Substitutions in a minibinder designed against Rhodococcus pyridoxamine 5'-phosphate oxidase

Target sequence: MLRRMMTSGERHKFLAALHVGVIAVVRDGRAPLAVPVWYGYAPGGDVYVWTRRGSMKDRLIRIAGRYSLVVQDEQPPYRYVSVEGPAEFDETPSISDFRRLVRRYLPVDKVDQFVEREFDGRGIIIRMRPEHWHAVNYSESPGTFE

Starting binder sequence (74 residues): SEEEEYKAFLKEFVAAMKEHKDEVKKIVKENPGLSLEDILQKIALKLSDEKGFLGVLFLPDEVVKEALGDAFFN

Backbone model:
Amino acid sequence: MLRRMMTSGERHKFLAALHVGVIAVVRDGRAPLAVPVWYGYAPGGDVYVWTRRGSMKDRLIRIAGRYSLVVQDEQPPYRYVSVEGPAEFDETPSISDFRRLVRRYLPVDKVDQFVEREFDGRGIIIRMRPEHWHAVNYSESPGTFE
Amino acid sequence: SEEEEYKAFLKEFVAAMKEHKDEVKKIVKENPGLSLEDILQKIALKLSDEKGFLGVLFLPDEVVKEALGDAFFN
């Protein structure tokens, strides 16, 4: 079974492509928190995740100071990217910041309705600076992960 | 550098737009009331998910507008 590490260009493009990611955050005495998230990213930039102030993500990332994000293909040929780094908090994200995240995941005609409903001043954006990457391509060897 | 990364990415996006100029102009023409960001979302999805073109939404607006010029929005 062949696997290949992605180049930097490949992993940046893969992360920028449309995926629902899984965030992983360490915590004491239990398995890491692992939950799906919407995220934003452009090659060369940071990862952006929106959450409610006081959520599990908010609380645990503040303690840990960092988090991991994993994204993957759901169908063959399989690929995945895992990236981790330190986190910084935007306590007062703009409606514009929220809207651009929503634009990744909803059709254009549903974005404004969702934003109007969900942007209520209680959101934060947690920004992660990519430090360490693990990015794998199984495009010629379907059906396996490592 | 970070700046070199998004300049390279943006060059690729603009090149893809030029390669598919008729489709891009159709999107712009058919959606006259949409914001730049909404139009870019439609264009990015139309052109290629595999190249991560939705990432354009996370670049500074000034940088994006400068790279696009007025070739597509006249």
């Amino acid at each position: 079974m062949l696997r290949r590490m992605m180049t930097s260009g490949e992993r940046h493009k893969f992360l920028a492509a449309l995926h629902v990611g899984v965030i992983a955050v360490v915590r004491d005495g239990r398995a890491p928190l692992a939950v799906p998230v919407w995220y934003g990213y452009a090659p060369g930039g940071d990862v952006y995740v929106w959450t409610r102030r006081g959520s599990m993500k908010d609380r645990l990332i503040r303690i840990a100071g960092r988090y991991s994000l994993v994204v993957q293909d759901e169908q063959p040929p399989y690929r995945y990217v895992s990236v981790e780094g330190p986190a910084e908090f935007d306590e007062t994200p703009s409606i514009s910041d929220f809207r651009r995240l929503v634009r990744r995941y909803l059709p254009v005609d549903k974005v404004d309705q969702f934003v109007e409903r969900e942007f209520d001043g209680r959101g934060i954006i947690i920004r992660m600076r990519p430090e360490h990457w693990h990015a794998v391509n199984y495009s010629e060897s379907p059906g396996t992960f490592e | 550098s970070e700046e070199e990364e998004y300049k390279a990415f943006l060059k690729e996006f603009v090149a893809a737009m030029k390669e598919h100029k008729d489709e891009v102009k159709k999107i712009v023409k058919e959606n006259p009331g949409l914001s730049l960001e909404d139009i870019l979302q439609k264009i990015a999805l139309k052109l290629s998910d595999e190249k991560g073109f939705l990432g354009v939404l996370f670049l500074p607006d000034e940088v994006v507008k400068e790279a696009l010029g007025d070739a597509f929005f006249n």

The site on the oxidase included a helical stretch bearing Arg99, Arg100, Arg103 and Arg104, a loop from Gly40 to Asp46, the segment from His12 to Leu18, and strand residues Tyr48, Arg79 and Arg129. The starting binder met it with helices 1, 3 and 4 and nearby loops. All structures were computed, and every statement about binding rests on a prediction for the modelled interface, with nothing measured. Each variant was made from, and compared with, the best design so far, called the incumbent. Substitutions always refer to the binder.

(1) E50S with G52I was predicted to be strongly deleterious. In the starting binder, loop residue Glu50 formed a salt bridge with target Arg79, and Gly52 grazed target Lys13, Ala16 and Ala17. The variant could not be placed reliably on the target. Losing the charge pair or crowding the loop with a branched side chain may have been responsible.

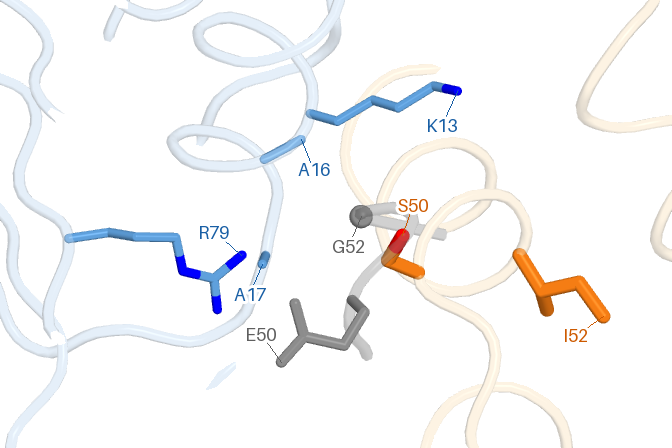
E50S and G52I near target Lys13, Ala16, Ala17 and Arg79, with the variant overlaid on the earlier pose and old side chains gray, new ones orange and target residues blue. Here and below, any dashes link polar atoms that lie close in one sampled model; the text follows the consensus of the predictions, so the two can differ.

(2) The prediction for Q41W with F58L was deleterious. Binder Gln41, in helix 3, had hydrogen-bonded to the target backbone at Arg103 and Leu106. Binder Phe58, in helix 4, had nestled among target Gly40, Tyr41, Tyr48, Arg100, Leu101 and Arg104. Leucine might underfill that pocket, but the variant's binding mode was uncertain and neither substitution could be singled out.

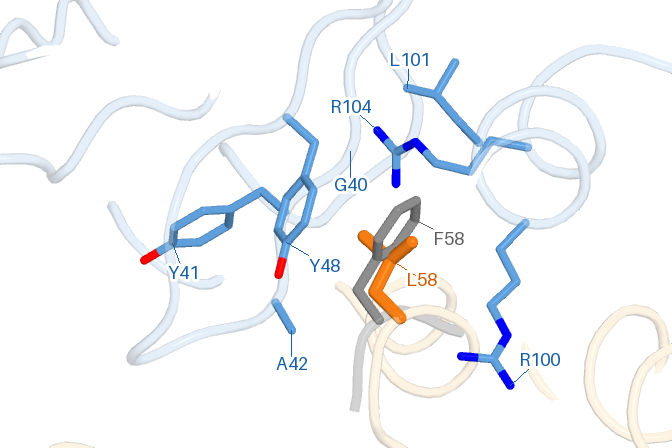
F58L among target Gly40, Tyr41, Tyr48, Arg100, Leu101 and Arg104.

(3) E5D with Q41F was predicted to be beneficial and became the incumbent. In helix 1, binder residue 5 moved from target Gly44 to His12. Phe41 gave up the glutamine's hydrogen bonds but still lay against target Arg103 and Val108, where a flat ring could suit the arginine's side chain. Binder Glu37 gained a salt bridge, and Leu57 a backbone hydrogen bond, to target Arg100, while Asp38 and Lys42 left target Val108. The benefit belonged to the pair.

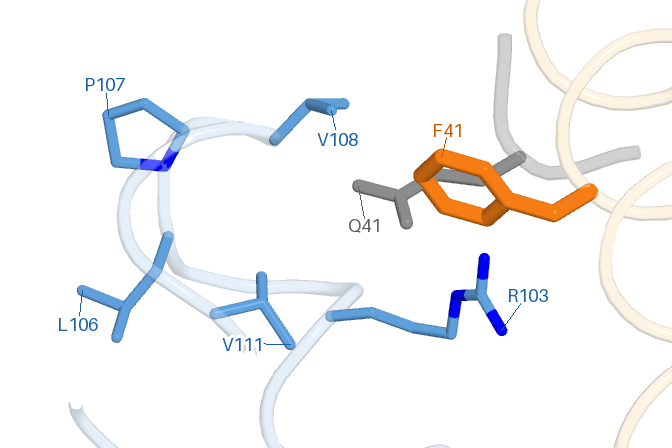
Q41F beside target Arg103, Leu106 and Val108.

(4) F41H alone was predicted to be deleterious. The histidine stayed against target Arg103 and hydrogen-bonded to its backbone, but no longer reached target Val108. The new bond apparently did not compensate for a smaller, more polar ring.

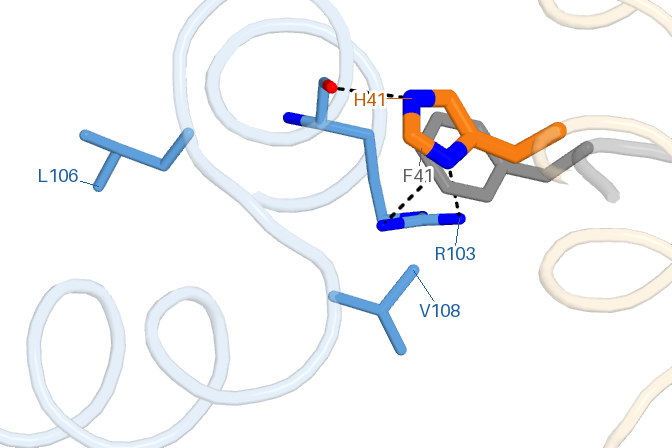
F41H beside target Arg103, Leu106 and Val108.

(5) Combining E37Y and D49Q also gave a deleterious prediction. Binder Glu37, in helix 3, had formed salt bridges with target Arg100 and Arg103, whereas the uncharged tyrosine only touched and hydrogen-bonded to Arg100. In the binder loop, Gln49 lacked the hydrogen bond from Asp49 to the backbone of target Leu18. Salt bridges gained by binder Glu50 and Asp61 seemingly did not offset these losses.

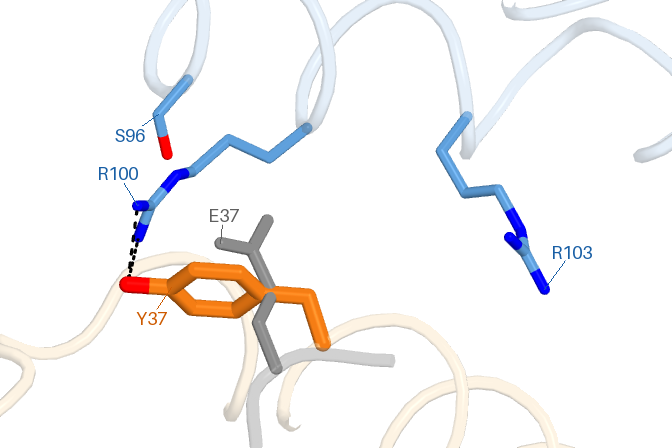
E37Y near target Ser96, Arg100 and Arg103.

(6) The single substitution F41D was predicted to be strongly deleterious. Asp41 formed a salt bridge with target Arg103 but lost the ring's contact with target Val108. Taken with the histidine result, this suggested that position 41 needed nonpolar surface more than a polar partner for the arginine, which already had binder acids nearby.

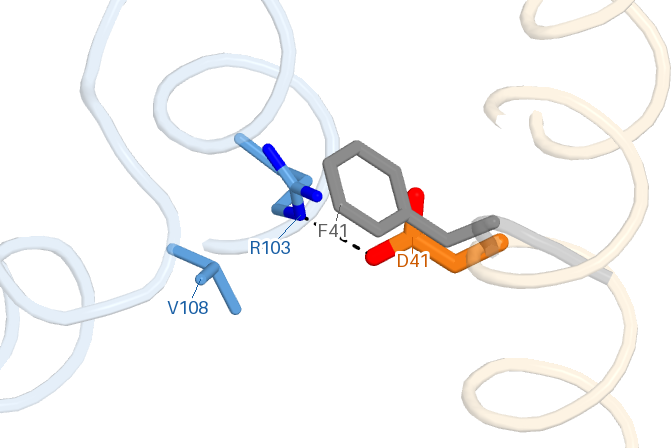
F41D beside target Arg103 and Val108.

(7) E37D with F41Q proved deleterious in the prediction. The shorter Asp37 kept the salt bridge to target Arg100 but lost the one to Arg103. The restored Gln41 hydrogen-bonded to both the backbone and side chain of target Arg103 and touched Val108. Added polar contacts at position 41 again came without improvement, although the shortened acid may have shared the cost.

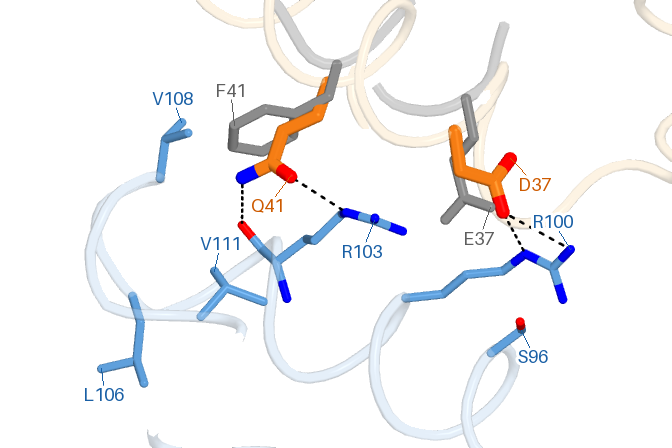
F41Q and E37D near target Arg100, Arg103, Leu106 and Val108.

(8) For Y6S with G52I, a strongly deleterious effect was predicted. Binder Tyr6 had only brushed target Pro43 and Gly44, and Gly52 had been similarly marginal beside target Lys13, Ala16 and Ala17. No dependable pose emerged. Both variants containing Ile52 behaved this way, which cast suspicion on bulk in that loop without isolating it.

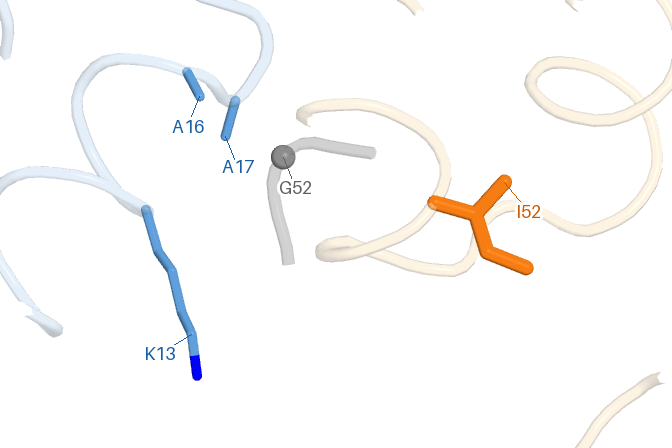
G52I near target Lys13, Ala16 and Ala17, with the variant overlaid on the earlier pose.

(9) E2R was predicted to be beneficial and was carried into the incumbent. At the start of helix 1, binder Glu2 had simply rested on target Gly44. Arg2 kept that contact, hydrogen-bonded to the Gly44 backbone, reached target Arg129 and formed a salt bridge with target Asp46. A long, positive side chain evidently suited this acidic spot on an otherwise largely basic site.

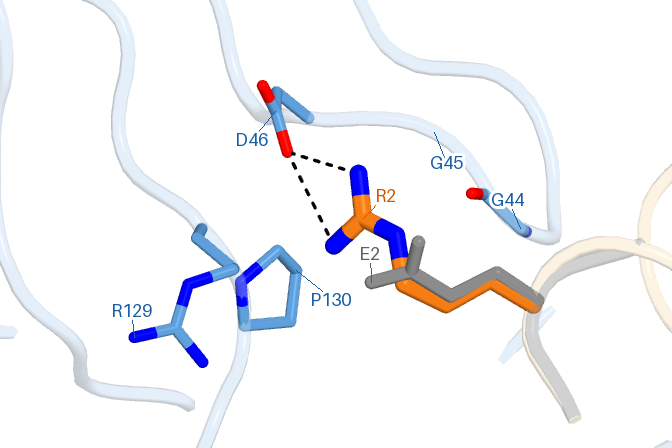
E2R near target Gly44, Asp46 and Arg129.

(10) Together, Y6K and L59Y were predicted to be beneficial, and both were retained. In the loop after helix 4, Tyr59 preserved the leucine's contact with target Ala42 and added a hydrogen bond to the backbone of target Pro43. Lys6 remained as peripheral as the tyrosine it replaced, and binder Phe9 gained contact with target Lys13. The new hydrogen bond was a plausible explanation, though the substitutions were not tested separately.

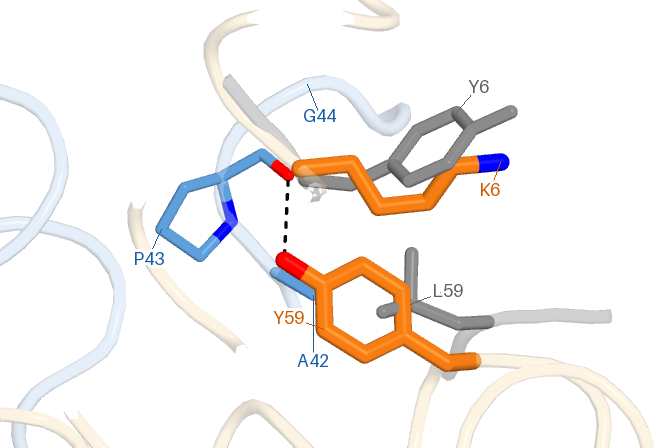
L59Y and Y6K beside target Ala42, Pro43 and Gly44.

(11) D49S with F58L was predicted to be strongly deleterious. Leu58 still touched target Gly40 and Tyr41 but fell short of Tyr48, Arg100, Leu101 and Arg104, consistent with a pocket that needed the larger aromatic ring. Ser49 lost the hydrogen bond to the target Leu18 backbone. Binder Glu37 also exchanged its two salt bridges for one with target Arg99, so the disturbance extended beyond the substituted positions.

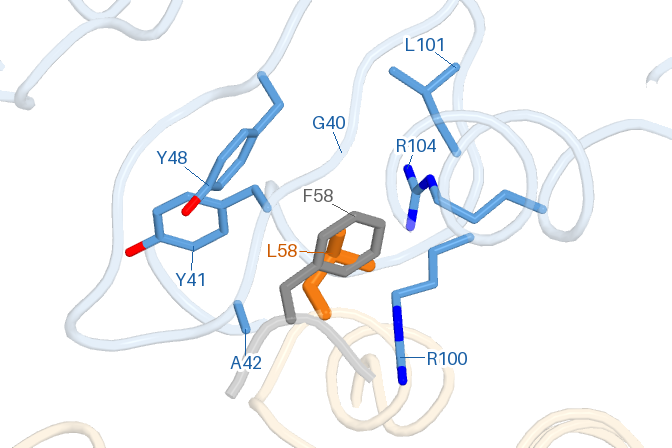
F58L among target Gly40, Tyr41, Tyr48, Arg100, Leu101 and Arg104.

(12) A strongly deleterious prediction followed for E37T with L57K. Thr37 made no persistent contact, forfeiting the salt bridges to target Arg100 and Arg103. In helix 4, Lys57 kept the backbone hydrogen bond to target Arg100 but lost the leucine's packing against both arginines, and binder Phe58 left target Tyr48. Removing an acid and adding a base probably made a poor match for this positive surface.

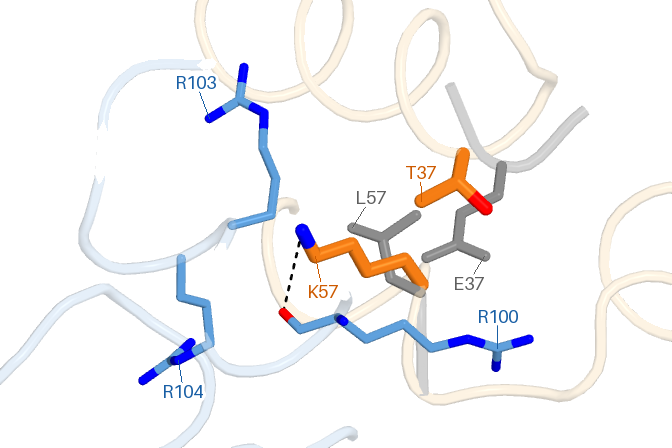
L57K and E37T near target Arg100, Arg103 and Arg104.

(13) On its own, G55N was predicted to be deleterious. Binder Gly55, in helix 4, had scarcely met the target, whereas Asn55 touched target Ala16 and Ala42 and hydrogen-bonded to the Ala16 backbone and to Arg104. However, helix 1 traded contacts: Phe9 and Glu12 lost target Lys13, Arg2 switched its hydrogen bond from target Gly44 to Gly45, and Asp5 gained contacts with target His12 and Pro43. The added side chain may have nudged the binder out of a better fit.

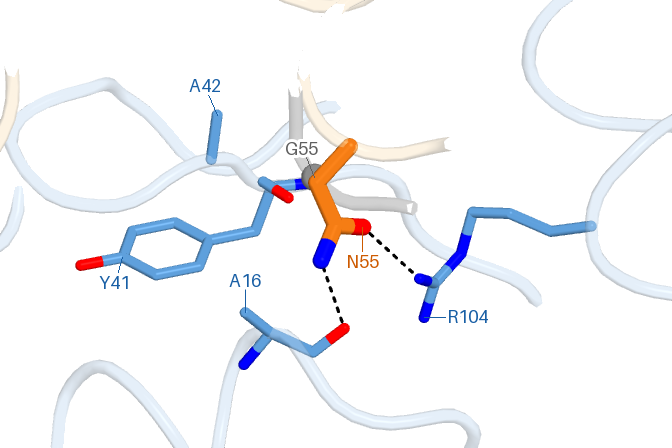
G55N among target Ala16, Tyr41, Ala42 and Arg104.

(14) D38G with E50L was strongly deleterious according to the prediction. Binder Asp38, in helix 3, had paired with target Arg99 and Arg103, and Glu50 with target Arg79. Neither replacement could maintain these salt bridges, and glycine may also have weakened the helix. New packing by binder Asp5, Phe9 and Phe53 apparently could not make up the difference.

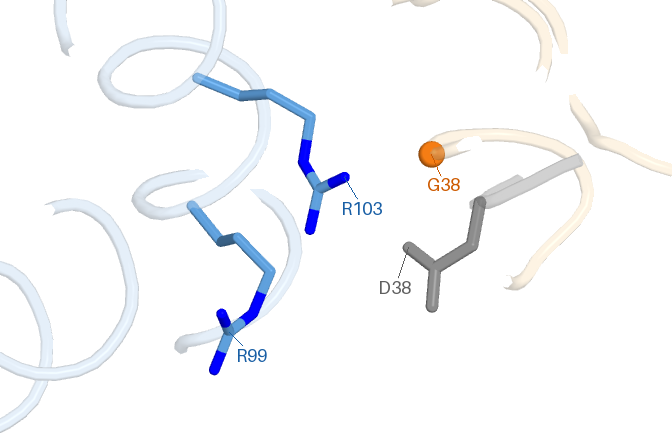
D38G near target Arg99 and Arg103.

(15) The pair E12D and Y59M was predicted to be deleterious. Binder Asp12 preserved the salt bridge with target Lys13, although binder Phe9 lost contact with that lysine. Met59 still lay on target Ala42 but, lacking a hydroxyl, made no hydrogen bond to the Pro43 backbone. This supported a role for the tyrosine without excluding a cost from the shorter acid.

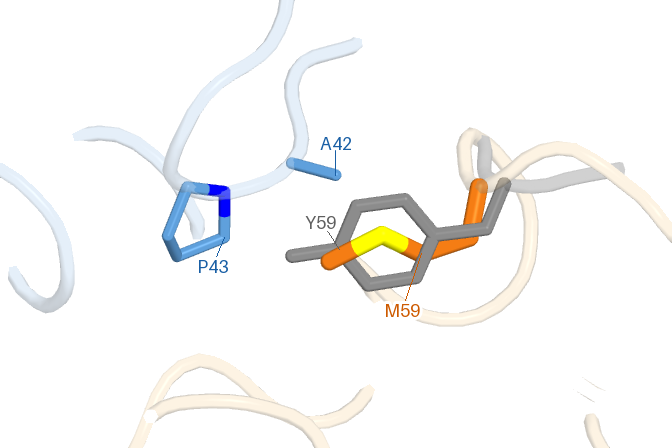
Y59M beside target Ala42 and Pro43.

(16) R2Q with D49Y was predicted to have a strongly deleterious effect. Gln2 merely rested on target Gly44, losing the backbone hydrogen bond, the Asp46 salt bridge and the Arg129 contact. Tyr49 only skimmed target Ala17 and Leu18, without the aspartate's hydrogen bond, and binder Asp38 lost its pairing with target Arg99. The result agreed with the earlier benefit of Arg2, though both substitutions may have contributed.

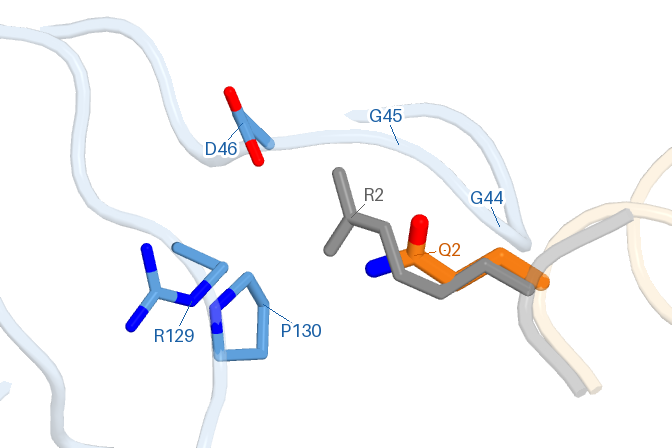
R2Q near target Gly44, Asp46 and Arg129.

(17) G52F with G55N was likewise predicted to be strongly deleterious. Phe52 lay against target Lys13, and Asn55 again hydrogen-bonded to target Ala16 and Arg104. Helix 1 contacts shifted much as with G55N alone, and binder Glu37 lost its salt bridge to target Arg103. The larger penalty than for G55N alone suggested that bulk at position 52 added a cost of its own.

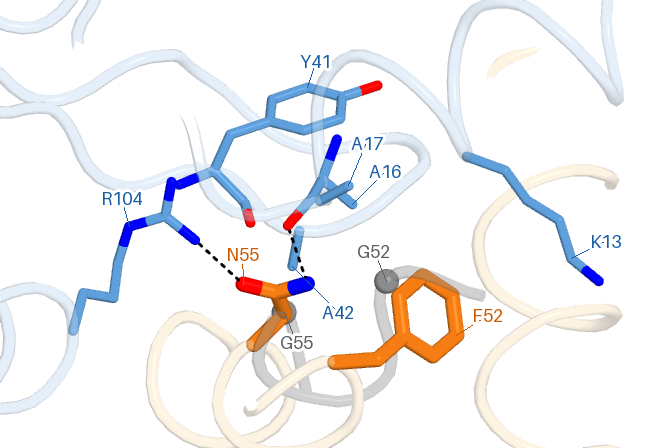
G55N and G52F among target Lys13, Ala16, Tyr41, Ala42 and Arg104.

(18) For F9Y with E37D, the predicted effect was deleterious. In helix 1, Tyr9 kept contact with target Pro43 but lost target Lys13. Asp37 once more reached target Arg100 and missed Arg103, suggesting that glutamate's extra methylene was needed to span both. The share due to each substitution remained unresolved.

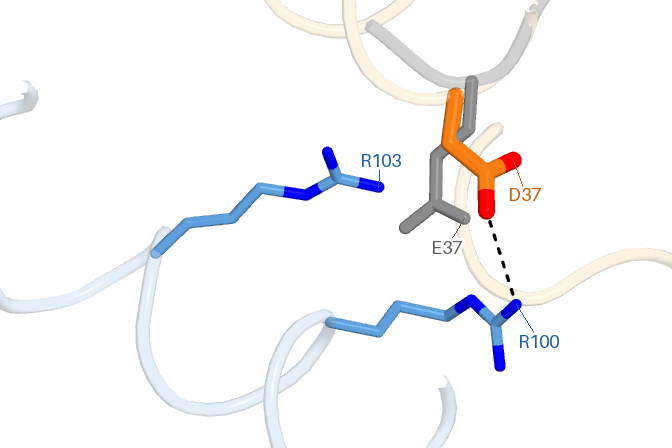
E37D near target Arg100 and Arg103.

The best design overall was variant 10, carrying E2R, E5D, Y6K, Q41F and L59Y. Its interface was modelled with confidence, and it was predicted to bind far better than the starting design.

Final binder sequence: SREEDKKAFLKEFVAAMKEHKDEVKKIVKENPGLSLEDILFKIALKLSDEKGFLGVLFYPDEVVKEALGDAFFN

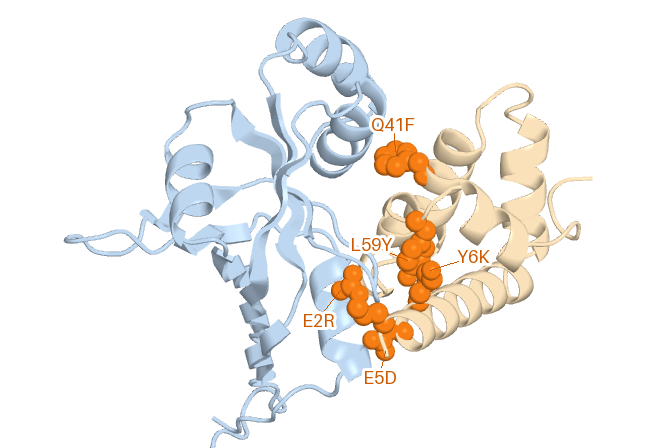
The whole final complex, with the target pale blue, the binder pale orange and side chains that differ from the start as orange spheres.

The predictions favored a binder that met the target's arginines with both acids and nonpolar surface. Binder Glu37 spanned target Arg100 and Arg103, Asp38 paired with Arg99 and Arg103, and Glu50 with Arg79. Binder Phe41 lay on target Arg103, Leu57 covered Arg100 and Arg103, and Phe58 filled the pocket lined by target Tyr41, Tyr48 and Leu101. Around the edges, the preferred binder residues were Arg2 opposite target Asp46, and Tyr59 and Asp49 hydrogen-bonding to the target backbone at Pro43 and Leu18, with Phe9 and Glu12 against target Lys13. Single substitutions supported Arg2, Phe41 and Gly55 most directly, while the other preferences rested on pairs.

The predictions disfavored polar or acidic side chains at binder position 41, shortening or neutralizing the acid at 37, removing those at 38, 49 and 50, lysine at 57 and leucine at 58. They also favored keeping glycine at 52 and 55, where larger side chains fared worse even when they added contacts.